The target is a Halobacterial output domain-containing protein from the Haloferacales, an order of salt-loving archaea, and the sequence used may represent a single domain. Its site combines exposed strands, the end of a helix and neighbouring loops. The binder is a 116-residue nanobody, with each chain numbered sequentially rather than by an antibody scheme. All structures and outcomes here are computed predictions about the interface, not measurements.

Target sequence: MKTTQSPGTHSVNAHSENTQVYCFEHEPDAEQTLTVSIARAIAAVTGTEPGSLRPRLYDVLDTEALEQLIRRSREAGSQVKVSFEIADLFITINGNSRILIQMPSTS

Starting nanobody: QVQLQESGGGLVQAGGSLRLSCVASGRTIENDAMVWFRQAPGKERKFVAAINDRSTMYAESVKGRFTISRDNAKNTVHLQMNSLKPEDTAVYYCHSYDKSTRRYYWGKGTQVTVSS

A model of the two together, with the target as the first chain:
């Protein structure tokens, strides 16, 4: 009779395929900046006011540098992506008008 | 068990209206951030509208045509959709965030089809 397992071996289950990425669009020529659009998107999903968000976006990254990087990427037609975490959310910004938020799922 | 259930979807001609509802059970959603997203086939879920205690927010593509509202007595959030266009065709999902537990909840979605 064969014994089946070594001590300490883990089974790796398939990862959840239901992780959702939510897209907020920012118009490049909008009156509000990309930074404001990101703050408003986070506030919408967390139920906070943009000015009351803690940590603030500028506490986590250099927002002026982000604005410049994305603008230059758009002008150059390059595919720059910037990703960061804030308020337990994973945020991705690409070189056009898309703000992608990955939210934790519940069971 | 917390559940969100969307309803009110269907087939409608362009220029028509639909009213979506999201009814919560298992908890009171009056203090939650409530968000509608929509997903067309093969696309990401895109933000449509949000409501919290203080304000509403709309995607530019729906501003002036859609209105989000909350009925706390019925534990329900609504999305009134007017002047519907074929590009509004999608599955519409309701999303809830409970600030006190930092948990997110999603509904199963309701189909909206706008014919030309």
């Amino acid at each position: 009779m064969k014994t089946t397992q070594s001590p300490g071996t883990h089974s790796v289950n398939a990862h959840s395929e239901n992780t959702q990425v939510y897209c907020f669009e920012h118009e490049p020529d909008a009156e509000q900046t990309l930074t404001v659009s990101i703050a408003r998107a986070i506030a919408a999903v967390t139920g906070t006011e943009p000015g009351s968000l803690r940590p603030r976006l500028y506490d986590v990254l250099d927002t002026e540098a982000l604005e410049q990087l994305i603008r230059r990427s758009r002008e150059a037609g390059s595919q720059v992506k910037v990703s960061f975490e804030i308020a337990d959310l994973f945020i991705t910004i690409n070189g056009n008008s898309r703000i992608l938020i990955q939210m934790p799922s519940t069971s | 068990q917390v559940q969100l259930q969307e309803s009110g979807g269907g087939l409608v001609q362009a220029g028509g209206s639909l009213r979506l509802s999201c009814v919560a059970s298992g908890r009171t959603i009056e203090n939650d951030a409530m968000v509608w997203f929509r997903q067309a086939p093969g696309k990401e879920r895109k933000f449509v509208a949000a409501i919290n205690d203080r304000s509403t927010m709309y995607a530019e593509s729906v501003k002036g045509r859609f209105t989000i509202s909350r009925d706390n007595a019925k534990n329900t959030v609504h999305l009134q959709m007017n002047s519907l266009k074929p590009e509004d065709t999608a599955v519409y999902y309701c999303h809830s965030y409970d600030k006190s537990t930092r948990r997110y909840y999603w509904g199963k979605g309701t189909q909206v089809t706008v014919s030309s």

In the starting model, the binder's framework lies along a target strand. Binder Arg45 and Phe47 form backbone hydrogen bonds with target Cys23, binder Phe37 rests on target Tyr22 and Phe24, and binder Glu44 and Lys46 form salt bridges with target Arg98 and Glu25, respectively. CDR2 meets the target helix, while CDR3 reaches target Thr46, Gly47, Asp88, Met103 and Pro104. Every replacement is made in the binder and judged against the current lead, initially this design.

Trial 1 introduces p.Tyr104Phe, which can be thought of as a downgrade to predicted binding. The CDR3 tyrosine lies against target Met103 and Pro104. Phenylalanine keeps the ring and loses only the hydroxyl, yet the variant has no reliable placement on the target. The tyrosine's contacts do not explain this sensitivity.

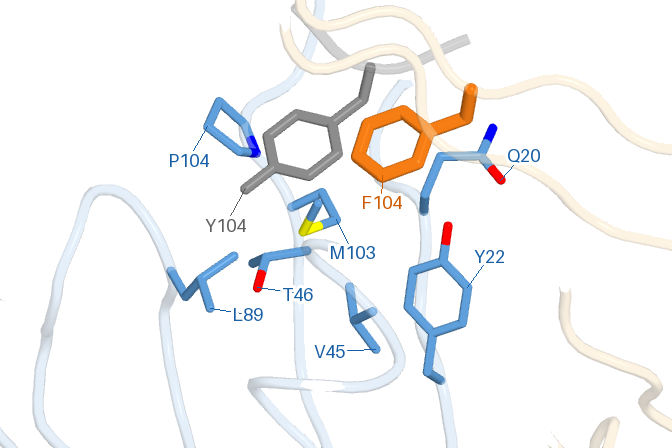
Replacement p.Tyr104Phe near target Tyr22, Met103 and Pro104, with the old side chain gray, the new one orange and target residues blue. In every panel, a dashed line is a polar contact in that particular model; the text goes by what most predictions agree on, which may be fewer bonds.

With p.Arg103Asn in trial 2, predicted affinity falls. This CDR3 arginine has no lasting contact with the target, but exchanging it for a short, neutral amide leaves the binding mode uncertain. No lost contact accounts for the result.

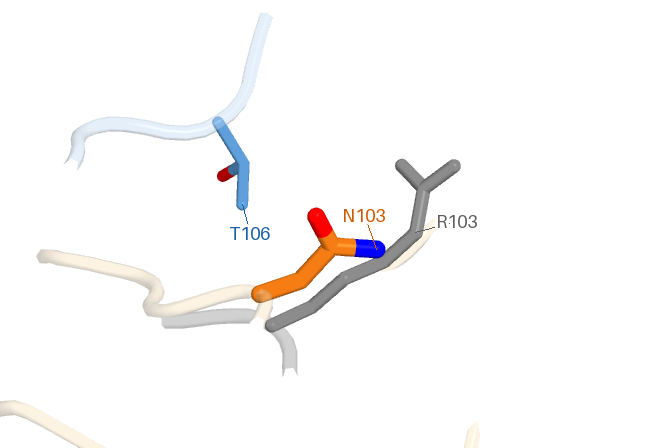
Replacement p.Arg103Asn near target Thr106, with the variant superposed on the earlier design's pose.

The variant in trial 3, p.Ser55Gly with p.Arg103His, has lower predicted affinity than the current lead. Binder Ser55, in CDR2, only grazes target Glu49, and binder Arg103 has no steady partner. The variant cannot be placed with confidence. Glycine may loosen its loop, but the two effects cannot be separated.

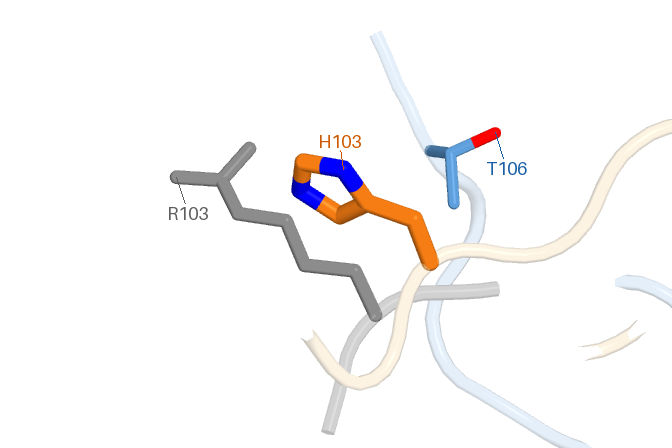
Replacement p.Arg103His near target Thr106.

Trial 4 pairs p.Lys99Pro with p.Tyr104Ser, and the effect is to lower predicted affinity. Binder Lys99, in CDR3, rests on target Gly47 and hydrogen-bonds to its backbone. Proline cannot donate such a bond, and serine lacks the ring that covers target Met103 and Pro104. Either change could explain why no dependable pose emerges.

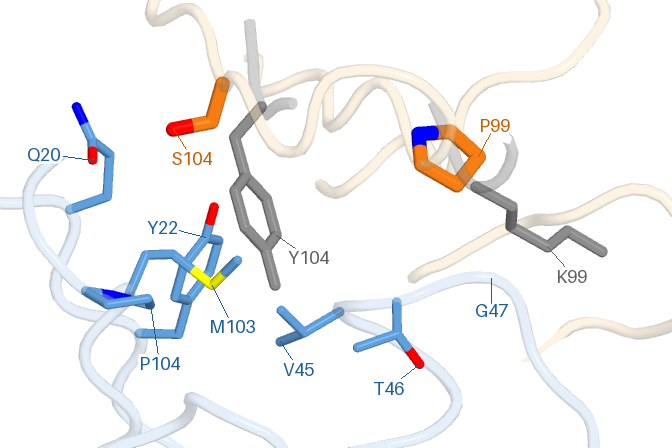
Replacements p.Tyr104Ser and p.Lys99Pro near target Gly47, Met103 and Pro104.

In trial 5, p.Ser55Arg with p.Tyr104Leu amounts to a downgrade in modelled binding. Arginine offers a positive charge near target Glu49, while leucine substitutes a branched side chain for the ring on target Met103 and Pro104. The pose is too uncertain to assign contacts to either, and the starting design remains the current lead.

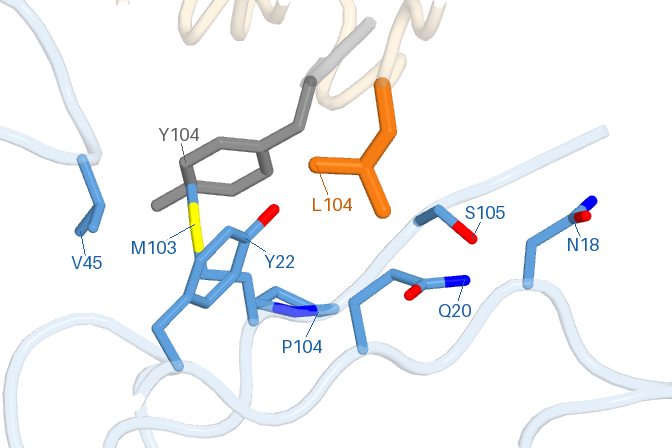
Replacement p.Tyr104Leu near target Tyr22, Met103 and Pro104.

With p.Ala33Asn, p.Ser55Arg and p.Tyr104Ser in trial 6, predicted affinity rises. In CDR1, binder Ala33 only brushes the end of the target helix, whereas asparagine hydrogen-bonds to the backbone of target Ala44 and Val45 and lies against Thr46 and Gly47. An amide suits a helix end, where backbone carbonyls lack their usual partners. Binder Arg55 forms a salt bridge with target Glu49 and a hydrogen bond to the backbone of target Thr48, while binder Ser104 keeps only marginal contact.

The pose shifts, and the hydrogen bond to the target Gly47 backbone passes from binder Lys99 to binder Asn52. Both p.Ser55Arg and p.Tyr104Ser have appeared in losing variants, which draws attention to p.Ala33Asn, although its contribution is not isolated. All three are carried forward.

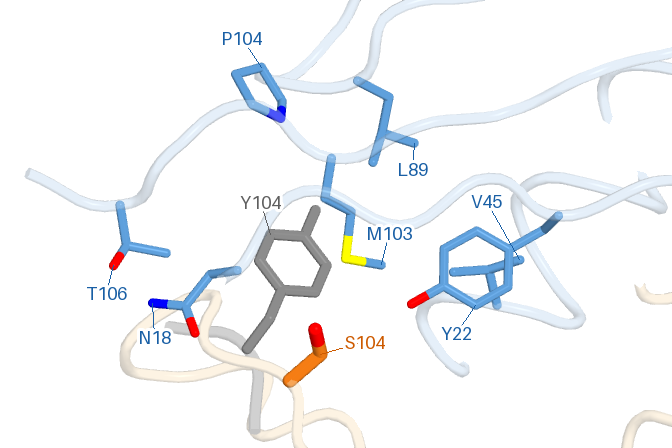
Replacement p.Tyr104Ser near target Tyr22, Met103 and Pro104.

The variant in trial 7, p.Arg54Gly with p.Met57Gln, ranks below the current lead in predicted affinity. Glycine removes a CDR2 salt bridge to target Glu49. Binder Met57 spans target Arg40, Ala43 and Ala44, whereas glutamine touches only Ala44. The pose moves, and binder Arg55 loses its bond to target Thr48. Either replacement could be responsible.

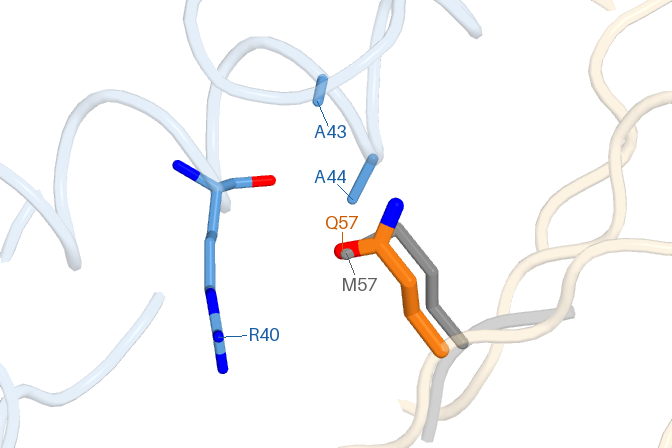
Replacement p.Met57Gln beside target Arg40, Ala43 and Ala44.

Trial 8 makes p.Ser104Arg alone, and it raises predicted affinity greatly. Where serine scarcely reaches target Tyr22 and Met103, arginine lies against Met103 and gains a backbone hydrogen bond with target Thr106. Its long, polar-tipped side chain plausibly restores packing while tolerating an exposed setting. The gain comes even though binder Asn33 loses its bond to target Val45 and binder Lys63 approaches the like-charged target Arg40. This variant becomes the current lead.

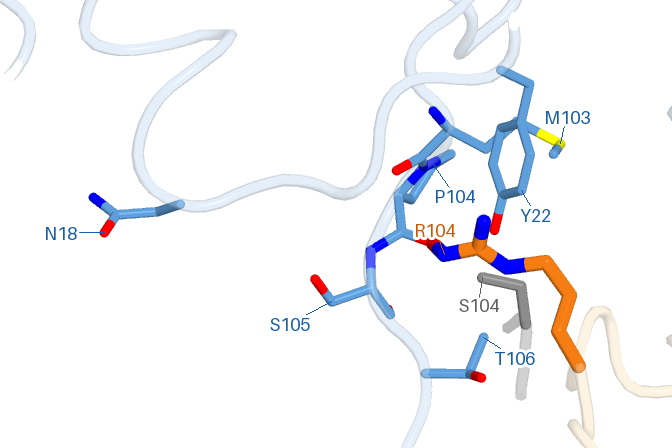
Replacement p.Ser104Arg near target Met103, Pro104 and Thr106.

In trial 9, p.Arg54Gly on its own is a large downgrade to predicted binding. In the current lead, binder Arg54 rests against target Glu49, a contact glycine cannot keep. Binder Asn33 also loses contact with target Thr46, and binder Trp106 its hydrogen bond to target Tyr22. So large an effect may reflect added flexibility in CDR2 as well as the missing side chain.

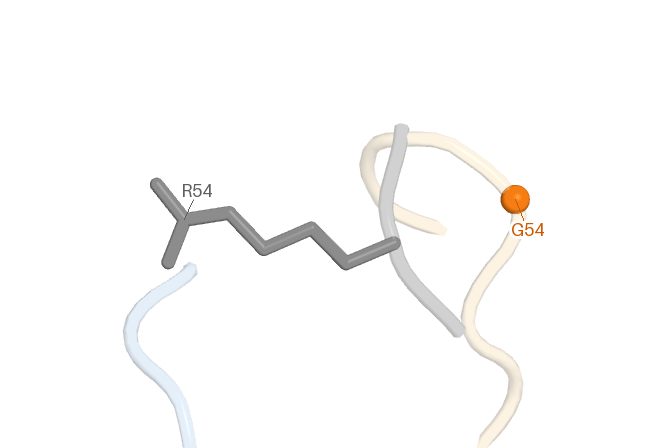
Replacement p.Arg54Gly, with the old binder superposed on the new pose and no target residue close enough to be drawn.

With p.Met57Val and p.Arg104Phe in trial 10, predicted affinity falls sharply. The short valine hardly reaches target Ala44, giving up methionine's coverage of the helix. Phenylalanine still rests on target Met103, but the backbone hydrogen bond with target Thr106 disappears. The loss cannot be apportioned between the two.

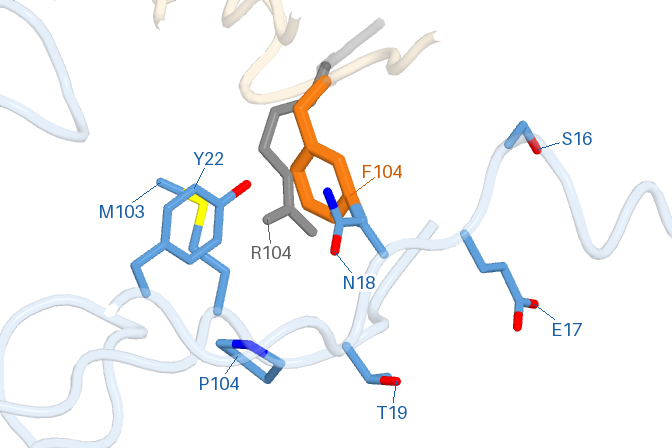
Replacement p.Arg104Phe near target Tyr22, Met103 and Pro104.

The variant in trial 11, p.Met57Gln with p.Tyr97Phe, has higher predicted affinity than the current lead. Glutamine again keeps only the contact with target Ala44, and the CDR3 phenylalanine lies on target Thr46 just as tyrosine does. Elsewhere, binder Phe37 gains contact with target Phe24, and binder Asn52 with target Gly47. The replaced residues' own contacts do not explain the gain, which may come from better seating overall. Both are carried forward, and in this new lead binder Arg104 hydrogen-bonds to the backbone of target Val45.

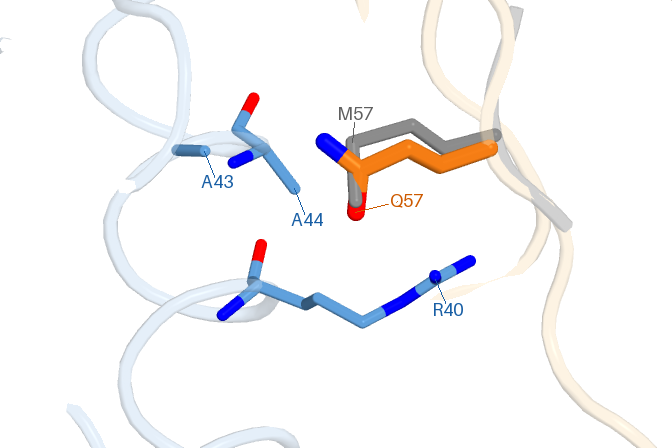
Replacement p.Met57Gln beside target Arg40, Ala43 and Ala44.

Trial 12 combines p.Arg54Glu, p.Arg103Lys and p.Arg104Pro, which together lower predicted affinity. Binder position 54 now has no steady contact with either charge, and position 103 only skims target Thr106 and Ser107 with either side chain. Proline gives up the bond to target Val45 and the packing on Met103, touching target Gln20 and Ser105 instead. The pose shifts, separating binder Asn33 from target Thr46.

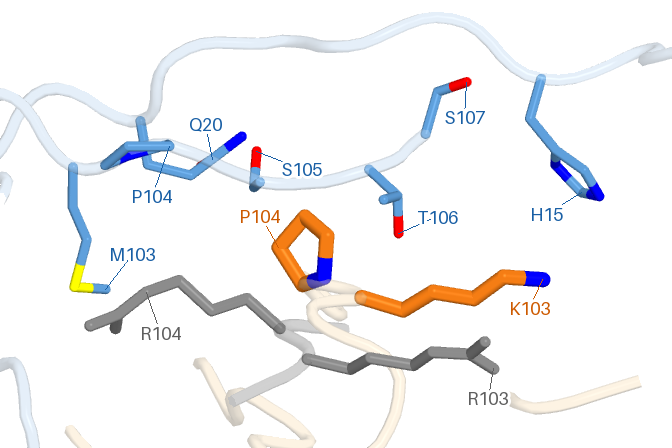
Replacements p.Arg104Pro and p.Arg103Lys near target Gln20, Met103, Ser105 and Thr106.

In trial 13, p.Thr28Ser, p.Arg103Lys and p.Arg104Pro represent a large downgrade in modelled binding. Binder position 28, in CDR1, makes no steady contact before or after, and lysine remains peripheral. Proline again trades target Val45 and Met103 for Gln20 and Ser105. In the shifted pose, binder Arg45 loses contact with target Gln20 and Tyr22, which may contribute, though the contacts do not clearly explain the greater loss.

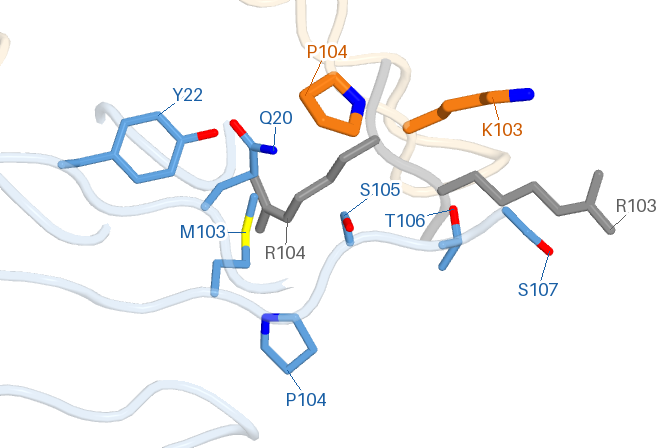
Replacements p.Arg104Pro and p.Arg103Lys near target Tyr22, Met103, Ser105 and Thr106.

With p.Arg103Lys alone in trial 14, predicted affinity stays about where it was. Arginine grazes target Thr106 and Ser107, and lysine only Ser107. Since asparagine and histidine appear here in losing variants, a long, positive side chain may be what matters, though those trials used a different lead. The replacement is not retained.

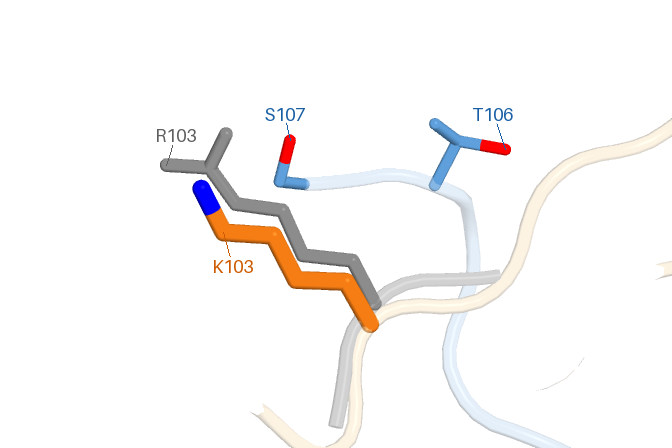
Replacement p.Arg103Lys near target Thr106 and Ser107.

The variant in trial 15, p.Arg54Glu with p.Arg104Pro, falls below the current lead in predicted affinity. Binder Glu54 finds no steady partner, and proline leaves target Val45 and Met103 for Gln20. The pose shifts much as in trial 12, so that loss evidently does not require the lysine.

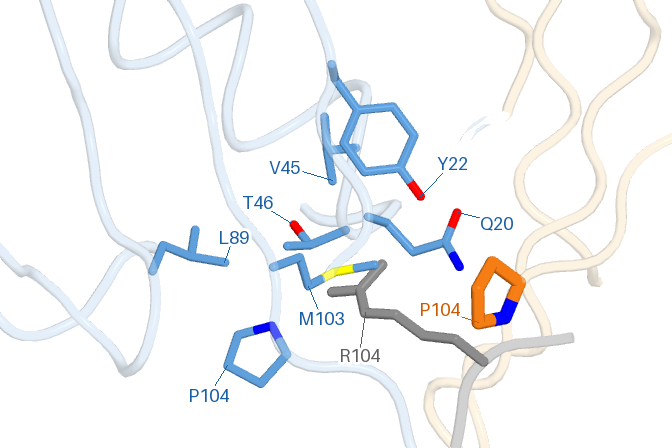
Replacement p.Arg104Pro near target Gln20, Val45 and Met103.

Trial 16 isolates p.Arg104Pro, which lowers predicted affinity. The same rearrangement follows: binder Asn33, Phe37 and Arg45 lose contact with target Thr46, Phe24 and Gln20, respectively, and a new hydrogen bond from binder His95 to target Tyr22 does not compensate. Proline, which restricts the backbone and lacks arginine's reach and hydrogen-bond donors, appears sufficient to explain trials 12 and 15.

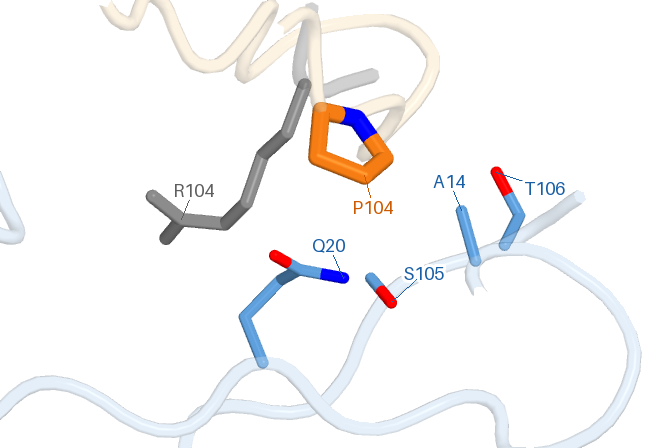
Replacement p.Arg104Pro near target Gln20, Ser105 and Thr106, with the old binder superposed on the new pose.

In trial 17, p.Asn33Leu is a severe downgrade to predicted binding. Asparagine hydrogen-bonds to the backbone of target Ala44 and fits against Thr46 and Gly47. Leucine is similar in size but cannot make that bond, and the variant has no trustworthy pose. The helix end therefore seems to need a polar partner.

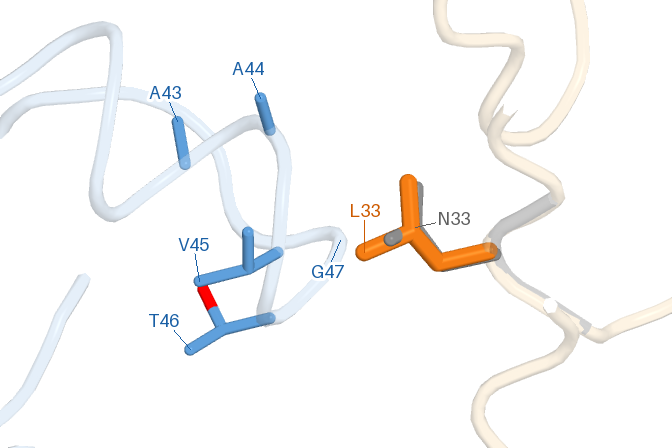
Replacement p.Asn33Leu beside target Ala44, Thr46 and Gly47, with the variant superposed on the earlier design's pose.

With p.Asn52Trp in trial 18, predicted affinity drops steeply. This CDR2 asparagine sits against target Gly47 and hydrogen-bonds to its backbone. The bulky indole probably cannot fit so close to the main chain, and no convincing placement is found.

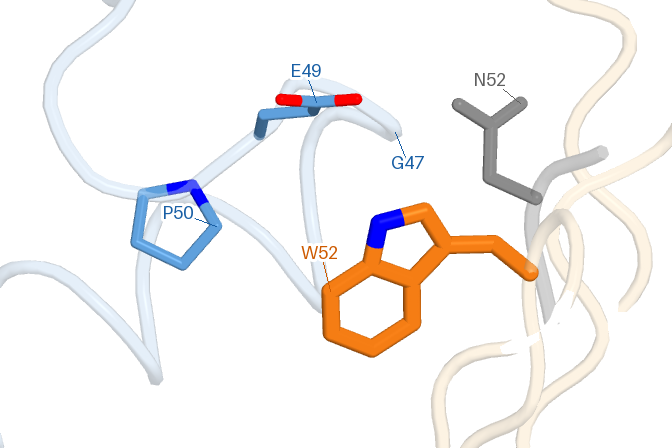
Replacement p.Asn52Trp near target Gly47, Glu49 and Pro50.

The best design overall is the lead from trial 11, which differs from the start by p.Ala33Asn, p.Ser55Arg, p.Met57Gln, p.Tyr97Phe and p.Tyr104Arg. Its interface is modelled with confidence, and its predicted binding is far better than that of the starting nanobody.

Final nanobody: QVQLQESGGGLVQAGGSLRLSCVASGRTIENDNMVWFRQAPGKERKFVAAINDRRTQYAESVKGRFTISRDNAKNTVHLQMNSLKPEDTAVYYCHSFDKSTRRRYWGKGTQVTVSS

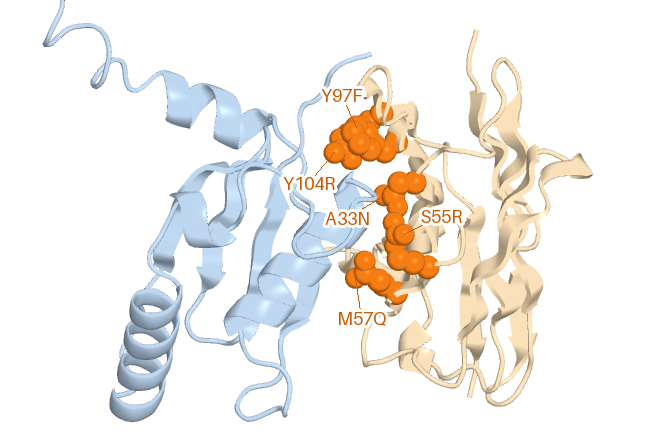
The whole final complex, with the target pale blue, the binder pale orange and side chains that differ from the start as orange spheres.

The predictions favor a binder that meets the exposed backbone of target Ala44, Val45 and Gly47 with hydrogen-bond donors. Compact amides at binder positions 33 and 52 do this, as does arginine at 104, which also covers target Met103 and gives the largest gain from a single replacement. Near target Glu49, the favored design keeps arginines at binder positions 54 and 55, although only the latter retains a steady salt bridge. Binder Gln57 on target Ala44 and binder Phe97 on target Thr46 are supported as a pair.

The remaining anchors, untested by replacement, are the framework's backbone pairing with target Cys23, its aromatic packing on target Tyr22 and Phe24, and salt bridges from binder Glu44, Lys46 and Arg102 to target Arg98, Glu25 and Asp88. In the binder, the predictions argue against leucine at 33, tryptophan at 52, glycine at 54 and proline at 104, and suggest keeping arginine or lysine at 103 even though it makes little contact.